Side-chain swaps in a nanobody against a DUF1858 domain-containing protein

The binder covers a mostly helical surface of a DUF1858 domain-containing protein from Bacillota, formed by a stretch near the middle of the sequence, the last helix and the short tail beyond it. This surface mixes hydrophobic side chains with polar and charged ones.

Target sequence: MSEKKGETITGSWPIFRVLQIYPEAREVFQNHGMPCSDCMASVNESIAQGARMHGLDLTKLLVDLNNLWEGE

Starting nanobody (VHH): QVQLQESGGGTVQPGGSLKLSCSAAPEIRSSIKFMGWFRQAPGQEREFVAGISWKRGNTYYADSVKGRFTISRDNAMNAVYLQMNSVKAEDTAVYYCAANTRLFSLLEAEGYNYWGQGTQVTVSS

Computed backbone of the complex, before any changes:
């Protein structure tokens, strides 16, 4: 399944794919406590996996990610 | 000077309804990206209640209010509303309108740049 711009971002999305579609998502990840150097270490790491590894609140992270469009 | 102004607070019986309103001053309207309602009961931290994205109108609710509260906005007036239905004693709190201009920390008070003074909602029999 291909992740596309405009679709709802879920915890199953690969982090690299979110960053590819929405480069500004890097700041959202950093703000939540997921340093970008570590975000890029695994091509297939999902948002849910990254949040779990860093002890982040997935719901808060996904709400922020899904509202990046409001900045356009 | 006042940049967000709440109104509509008051006393309501359990199971009743109340509608809160919040208006944004003209000078901040163009910077608003997301609007939220927060509430604070005595001795507790301010908590997220409901939010709405400005351009797309996507809505978000705390689990404690889903199905009972509805957030909406008026594009022409740059105002937001909180319709409170089936209210419960635990809904008693000061309700704050807040505006987020950066699109970060949307479910947390720390992300919000502008705040109203608050309006009291009391649910009592």
């Amino acid at each position: 399944m291909s992740e596309k711009k405009g679709e709802t971002i879920t915890g199953s999305w690969p982090i690299f794919r979110v960053l590819q579609i929405y480069p500004e998502a890097r700041e959202v990840f950093q703000n939540h406590g997921m340093p970008c150097s570590d975000c890029m270490a695994s091509v297939n790491e999902s948002i849910a996996q990254g949040a779990r590894m860093h002890g982040l609140d997935l719901t808060k992270l996904l709400v922020d990610l899904n509202n990046l469009w409001e900045g356009e | 000077q006042v940049q967000l102004q709440e109104s509509g607070g008051g006393t309501v019986q359990p199971g009743g309804s109340l509608k809160l309103s919040c208006s944004a001053a003209p000078e901040i309207r163009s910077s608003i990206k997301f609007m939220g309602w927060f509430r604070q009961a005595p001795g507790q931290e301010r908590e997220f209640v409901a939010g709405i994205s400005w351009k797309r109108g996507n809505t978000y609710y705390a689990d404690s209010v889903k199905g009972r509260f509805t957030i909406s906005r008026d594009n022409a007036m740059n105002a937001v509303y909180l319709q409170m239905n089936s209210v419960k004693a635990e809904d008693t709190a000061v309700y704050y309108c807040a505006a987020n201009t950066r699109l970060f920390s949307l479910l947390e008070a720390e992300g919000y740049n502008y705040w109203g003074q608050g309006t009291q909602v009391t649910v009592s029999s």

Residues are numbered sequentially along each chain, without an antibody numbering scheme. All swaps are in the binder, in its binding loops CDR1, CDR2 and CDR3. Each mutant is compared with the baseline, the best design up to that point. Every structure here is modelled, and every verdict on binding is a prediction drawn from the modelled interface, not a measurement.

(1) S53T and Y60R in CDR2 are combined with L107Y in CDR3. S53 hydrogen-bonds to target E70, Y60 touches target V63 and hydrogen-bonds to target N67, and L107 rests on target T59, K60 and V63. The mutant is classified as strongly affinity-reducing in prediction. It has no reliable modelled placement, so the loss cannot be traced to any one swap.

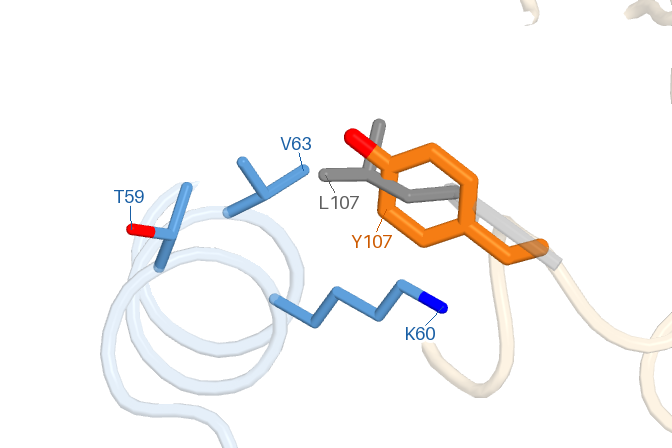
Binder swap L107Y beside target T59, K60 and V63, with the old side chain gray, the new one orange and target residues blue. Here and below, any dashes link polar atoms that lie close in one sampled model; a bond that most other predictions lack is treated as absent in the text.

(2) L107V alone shortens the leucine lying against target T59, K60 and V63. With this swap, the binder is predicted to grip the target far worse. No dependable pose emerges, but valine is still hydrophobic, which suggests that leucine's reach and shape matter here.

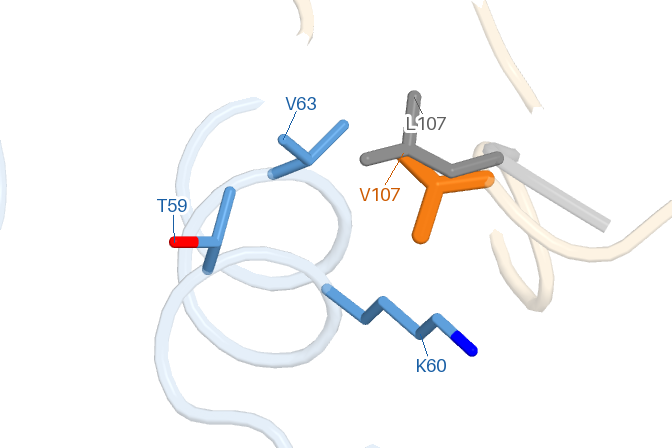
Binder swap L107V with target T59, K60 and V63.

(3) Y60H, L103T and L107M replace the tyrosine on target V63 and N67, the CDR3 leucine on target E70, and the leucine on target T59, K60 and V63. Relative to the baseline, predicted binding deteriorates sharply. The new contacts are uncertain. Flexible methionine may be a poor substitute at 107, though either of the smaller, polar replacements could also be responsible.

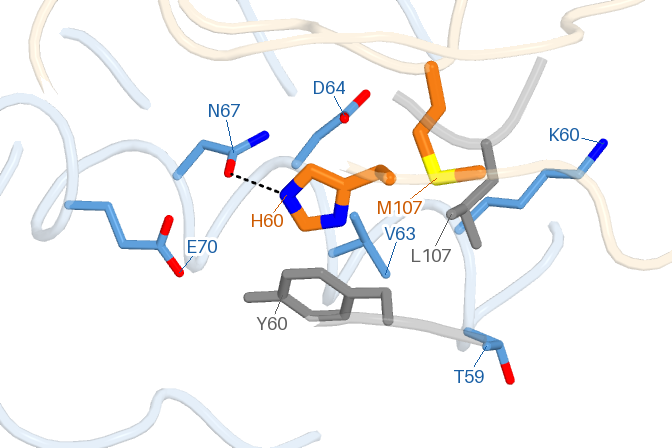
Binder swaps L107M and Y60H with target T59, K60, V63, D64, N67 and E70.

(4) F104Y, L106V and L107A all fall in CDR3. F104 contacts target E27 and V28, while L107 covers target T59, K60 and V63. L106 lies across target V63, D64 and N67, and its backbone hydrogen-bonds to that aspartate. When these swaps are made, expected binding goes down steeply, with no trustworthy pose. Shortening both leucines plausibly removes packing against the last helix, and the effect of the added hydroxyl at 104 is unknown.

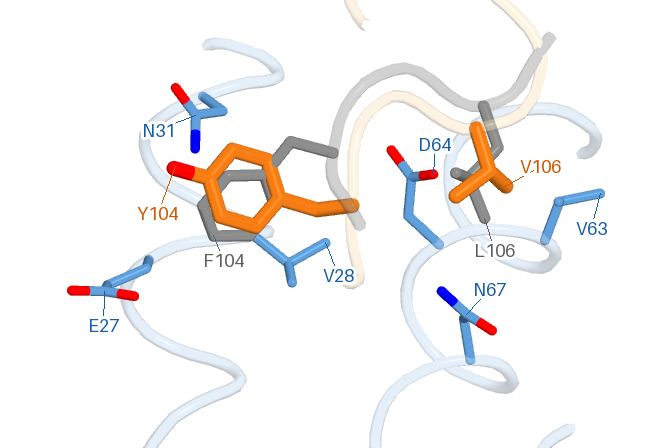
Binder swaps L106V and F104Y with target E27, V28, N31, V63, D64 and N67.

(5) F34W, L103F and L106F enlarge the CDR1 phenylalanine on target N67, the leucine on target E70, and the leucine on target V63, D64 and N67. The predicted classification is strongly affinity-reducing. The complex cannot be modelled with confidence. Crowding by the larger rings is one possible cause.

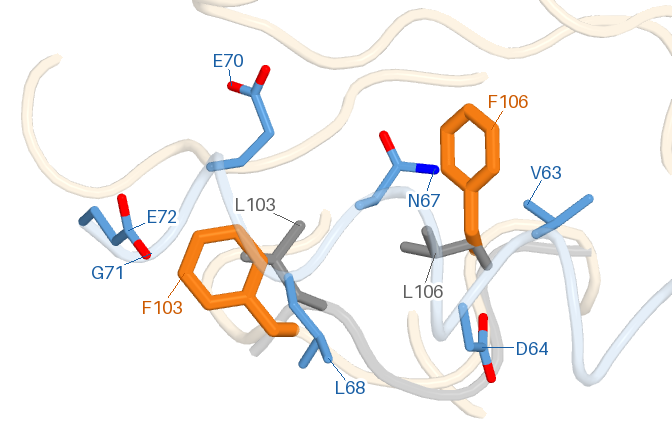
Binder swaps L103F and L106F, with the mutant laid onto the earlier design's pose, near target V63, D64, N67 and E70.

(6) K33M, K55R and S105R alter CDR1, CDR2 and CDR3, respectively. K33 only grazes target E70. K55 leans on target E70, makes a backbone hydrogen bond to it and also bonds to the backbone of target E72. The S105 backbone hydrogen-bonds to target D64. With these swaps, the binder is predicted to grip the target better, and all three enter the baseline. M33 now sits against target G71, and R55 retains only the backbone bond to target E70. R105 keeps the bond to target D64 and adds one to the backbone of target N31. The added packing and arginine's longer reach at 105 may both help, but this mutant does not separate them.

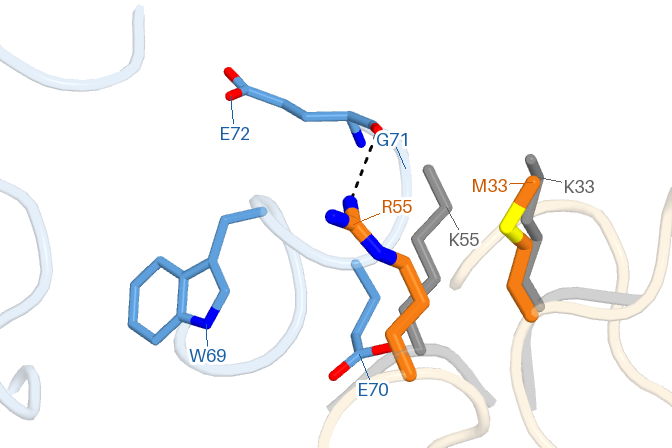
Binder swaps K55R and K33M with target W69, E70, G71 and E72.

(7) L103F, L106Y and L107F put aromatic rings in place of the leucines that follow the target helix from T59 and K60, past V63, D64 and N67, to E70. Against the new baseline, computed binding deteriorates greatly. There is no secure pose to inspect, but rigid rings may fit this helical face less well than branched aliphatic chains.

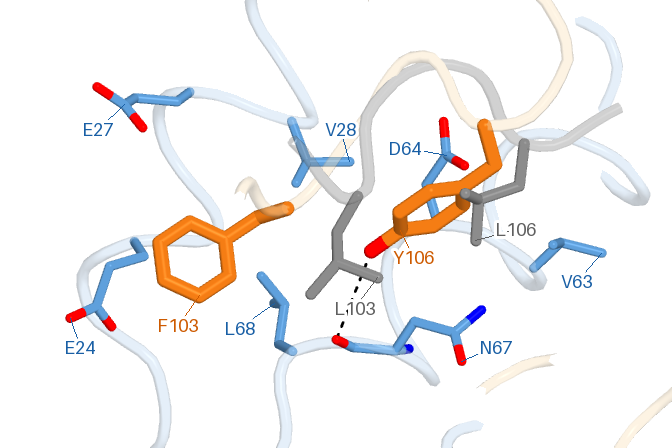
Binder swaps L106Y and L103F with target E27, V28, V63, D64, N67 and L68.

(8) S53D replaces the CDR2 serine that touches and hydrogen-bonds to target E70. When this swap is made, predicted binding goes down sharply, and the binder's placement becomes uncertain. A likely reason is that aspartate removes a hydrogen-bond donor and sets a negative charge beside the glutamate.

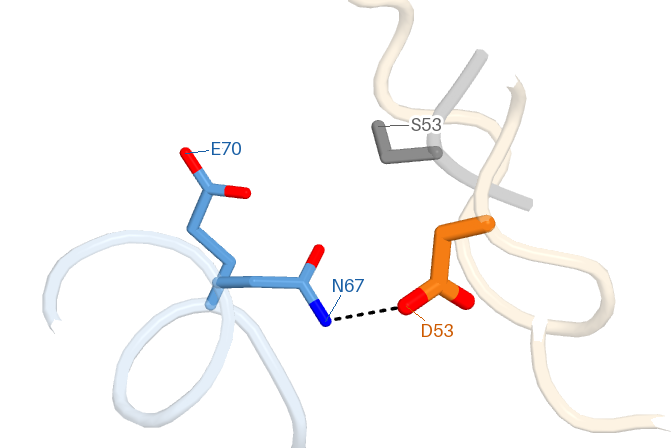
Binder swap S53D with target N67 and E70.

(9) F34I, L103T and L106G each reduce side-chain size. In this baseline F34 just brushes target N67, L103 meets target E70, and L106 spans target V63, D64 and N67. The mutant is classed as strongly affinity-reducing in the model, which finds no convincing arrangement. Glycine removes the side chain at 106 and may loosen the loop, although its share of the loss is not isolated.

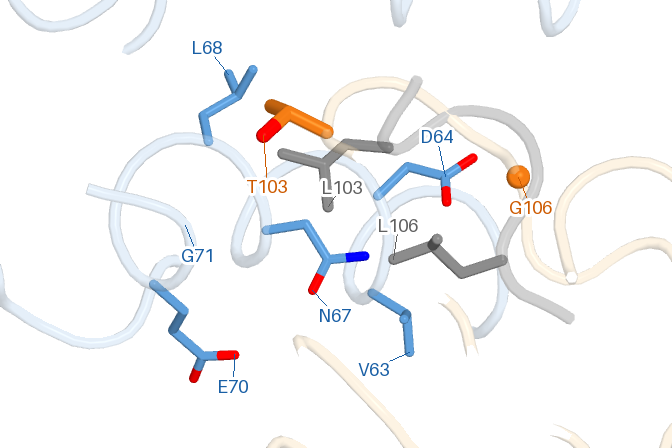
Binder swaps L106G and L103T with target V63, D64, N67, L68, E70 and G71.

(10) R55K, R56N and F104H are made together. R55 has a backbone hydrogen bond to target E70. Its CDR2 neighbour R56 lies against target W69 and E70, holding the latter by a backbone hydrogen bond and a salt bridge, while F104 here touches target N31. With these swaps, the binder is expected to grip far worse, and its contacts are unresolved. Since the starting design accommodates lysine at 55, the loss of the long cationic chain at 56 or the more polar ring at 104 seems the likelier cause.

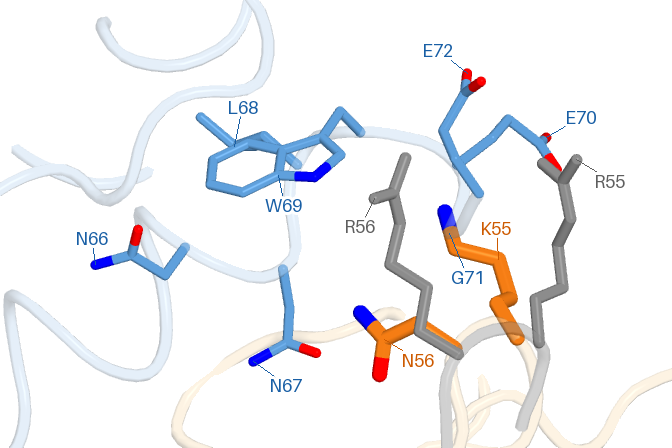
Binder swaps R56N and R55K with target N67, W69, E70, G71 and E72.

(11) E108D shortens the CDR3 glutamate that rests against target K60 and forms a salt bridge with it. Relative to the baseline, predicted binding improves, and the swap is carried forward. D108 keeps both interactions, while binder R105 now contacts target H32 and comes close to the like-charged target K60. The shorter acid may let the loop settle more favorably, but its own unchanged contacts do not explain the gain.

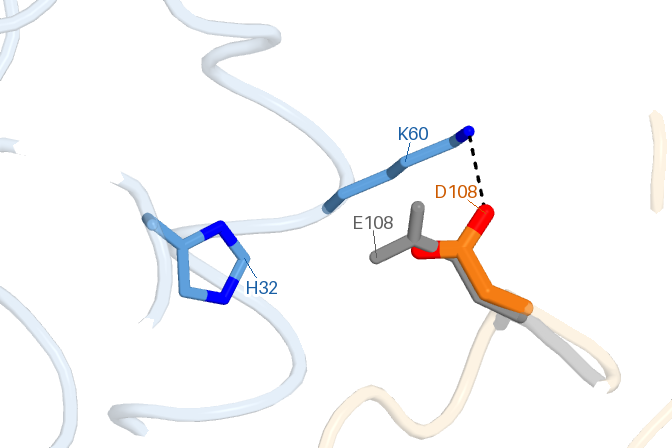
Binder swap E108D with target H32 and K60.

(12) R105S restores the original serine in place of the arginine that touches target H32, lies near target K60 and bonds through its backbone to target D64. When this swap is made, modelled binding goes down, so R105 stays. Serine keeps only the backbone bond. This single swap suggests that, in this baseline, arginine's contact with target H32 outweighs any repulsion from the nearby lysine.

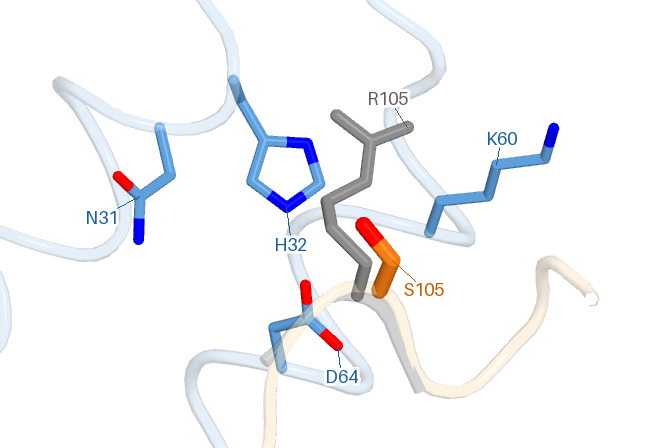
Binder swap R105S with target N31, H32, K60 and D64.

(13) R56D, R105K and L106A change the arginine on target W69 and E70, the arginine on target H32, and the leucine on target V63, D64 and N67. The computed classification is strongly affinity-reducing, with no credible pose. An acid facing target E70 and lost packing at 106 are both plausible causes, and lysine at 105 cannot be judged separately.

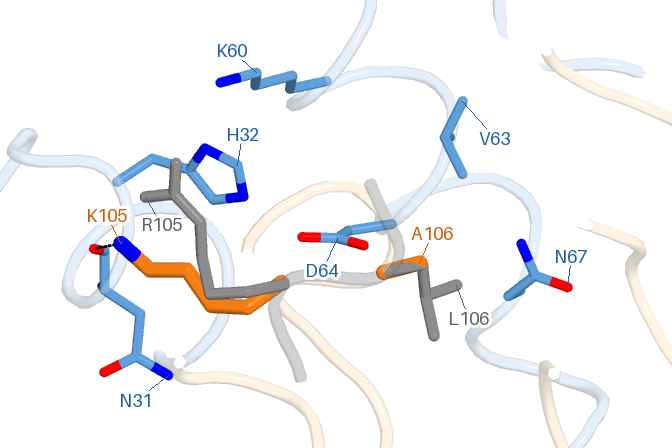
Binder swaps R105K and L106A with target N31, H32, K60, V63, D64 and N67.

(14) S53D is now made in the baseline carrying D108, where S53 still touches and hydrogen-bonds to target E70. With this swap, the binder is predicted to hold the target far less well. Its position is again undetermined, consistent with repulsion between neighbouring carboxylates in either background.

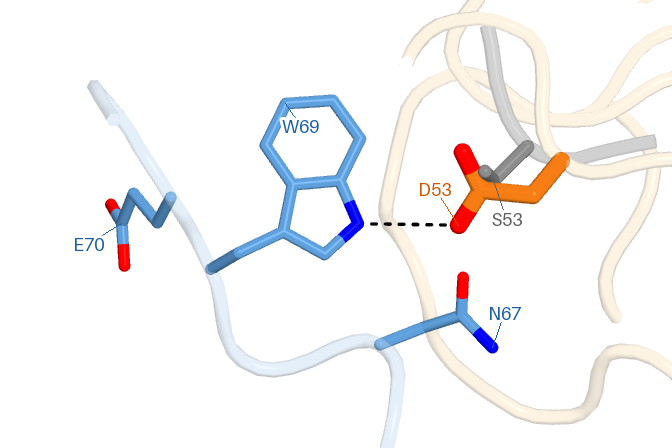
Binder swap S53D with target N67, W69 and E70.

(15) S53G, L106F and L107F remove the serine side chain at target E70 and enlarge the leucines that together cover target T59, K60, V63, D64 and N67. Relative to the baseline, expected binding deteriorates severely, and no new contacts can be assigned. A lost hydrogen bond, ill-fitting rings or both could account for this.

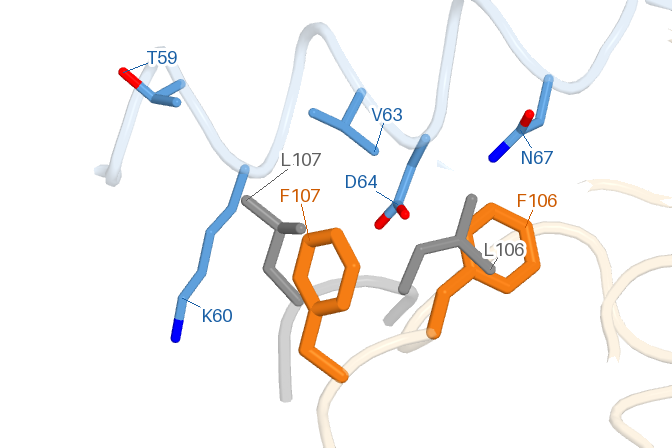
Binder swaps L106F and L107F with target T59, K60, V63, D64 and N67.

(16) F104L replaces the CDR3 phenylalanine resting on target N31. When this swap is made, predicted binding goes up, and the mutant becomes the baseline. L104 lies against target E27 and V28, as phenylalanine does in the starting design, while binder R105 gains contact with target N31 and a hydrogen bond to target H32. The smaller hydrophobic residue probably suits the valine and leaves the arginine more room.

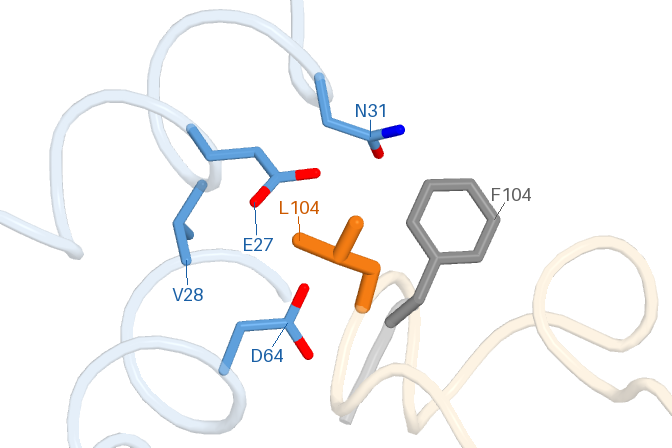
Binder swap F104L with target E27, V28, N31 and D64.

The best design overall is mutant 16, which carries K33M, K55R, F104L, S105R and E108D. It is predicted to bind far better than the starting nanobody, and its interface is modelled with confidence.

Final sequence: QVQLQESGGGTVQPGGSLKLSCSAAPEIRSSIMFMGWFRQAPGQEREFVAGISWRRGNTYYADSVKGRFTISRDNAMNAVYLQMNSVKAEDTAVYYCAANTRLLRLLDAEGYNYWGQGTQVTVSS

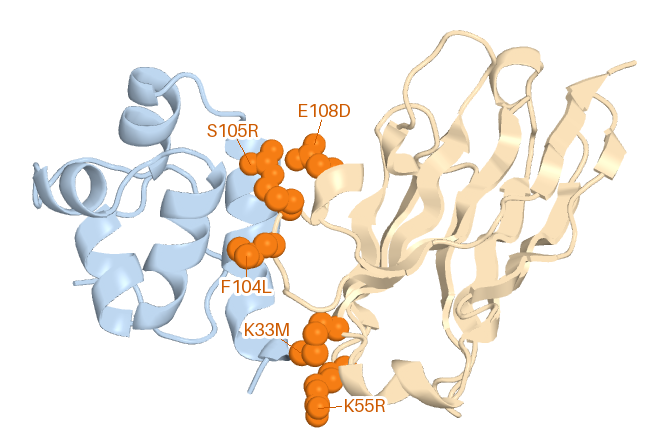
The whole final complex, with the target pale blue, the binder pale orange and side chains that differ from the start shown as orange spheres.

Along the target's last helix, the predictions favor leucines at binder positions 106 and 107, both meeting target V63, with the backbone of 105 and 106 bonded to target D64. Every mutant that alters either leucine fares far worse, although only L107V is tested alone. Single swaps support leucine over phenylalanine at 104 against target E27 and V28, arginine over serine at 105 toward target H32, and aspartate over glutamate at 108 opposite target K60.

Around target E70, the favored binder has a small hydrogen-bond donor, S53, together with M33, R55, R56 and L103, while binder F34 and Y60 meet target N67. Apart from S53, these residues are changed only in combination, so their individual requirements are less certain. The predictions argue against an acid beside target E70, most clearly at binder position 53, and against either shortening the helix-facing leucines or replacing them with aromatic rings.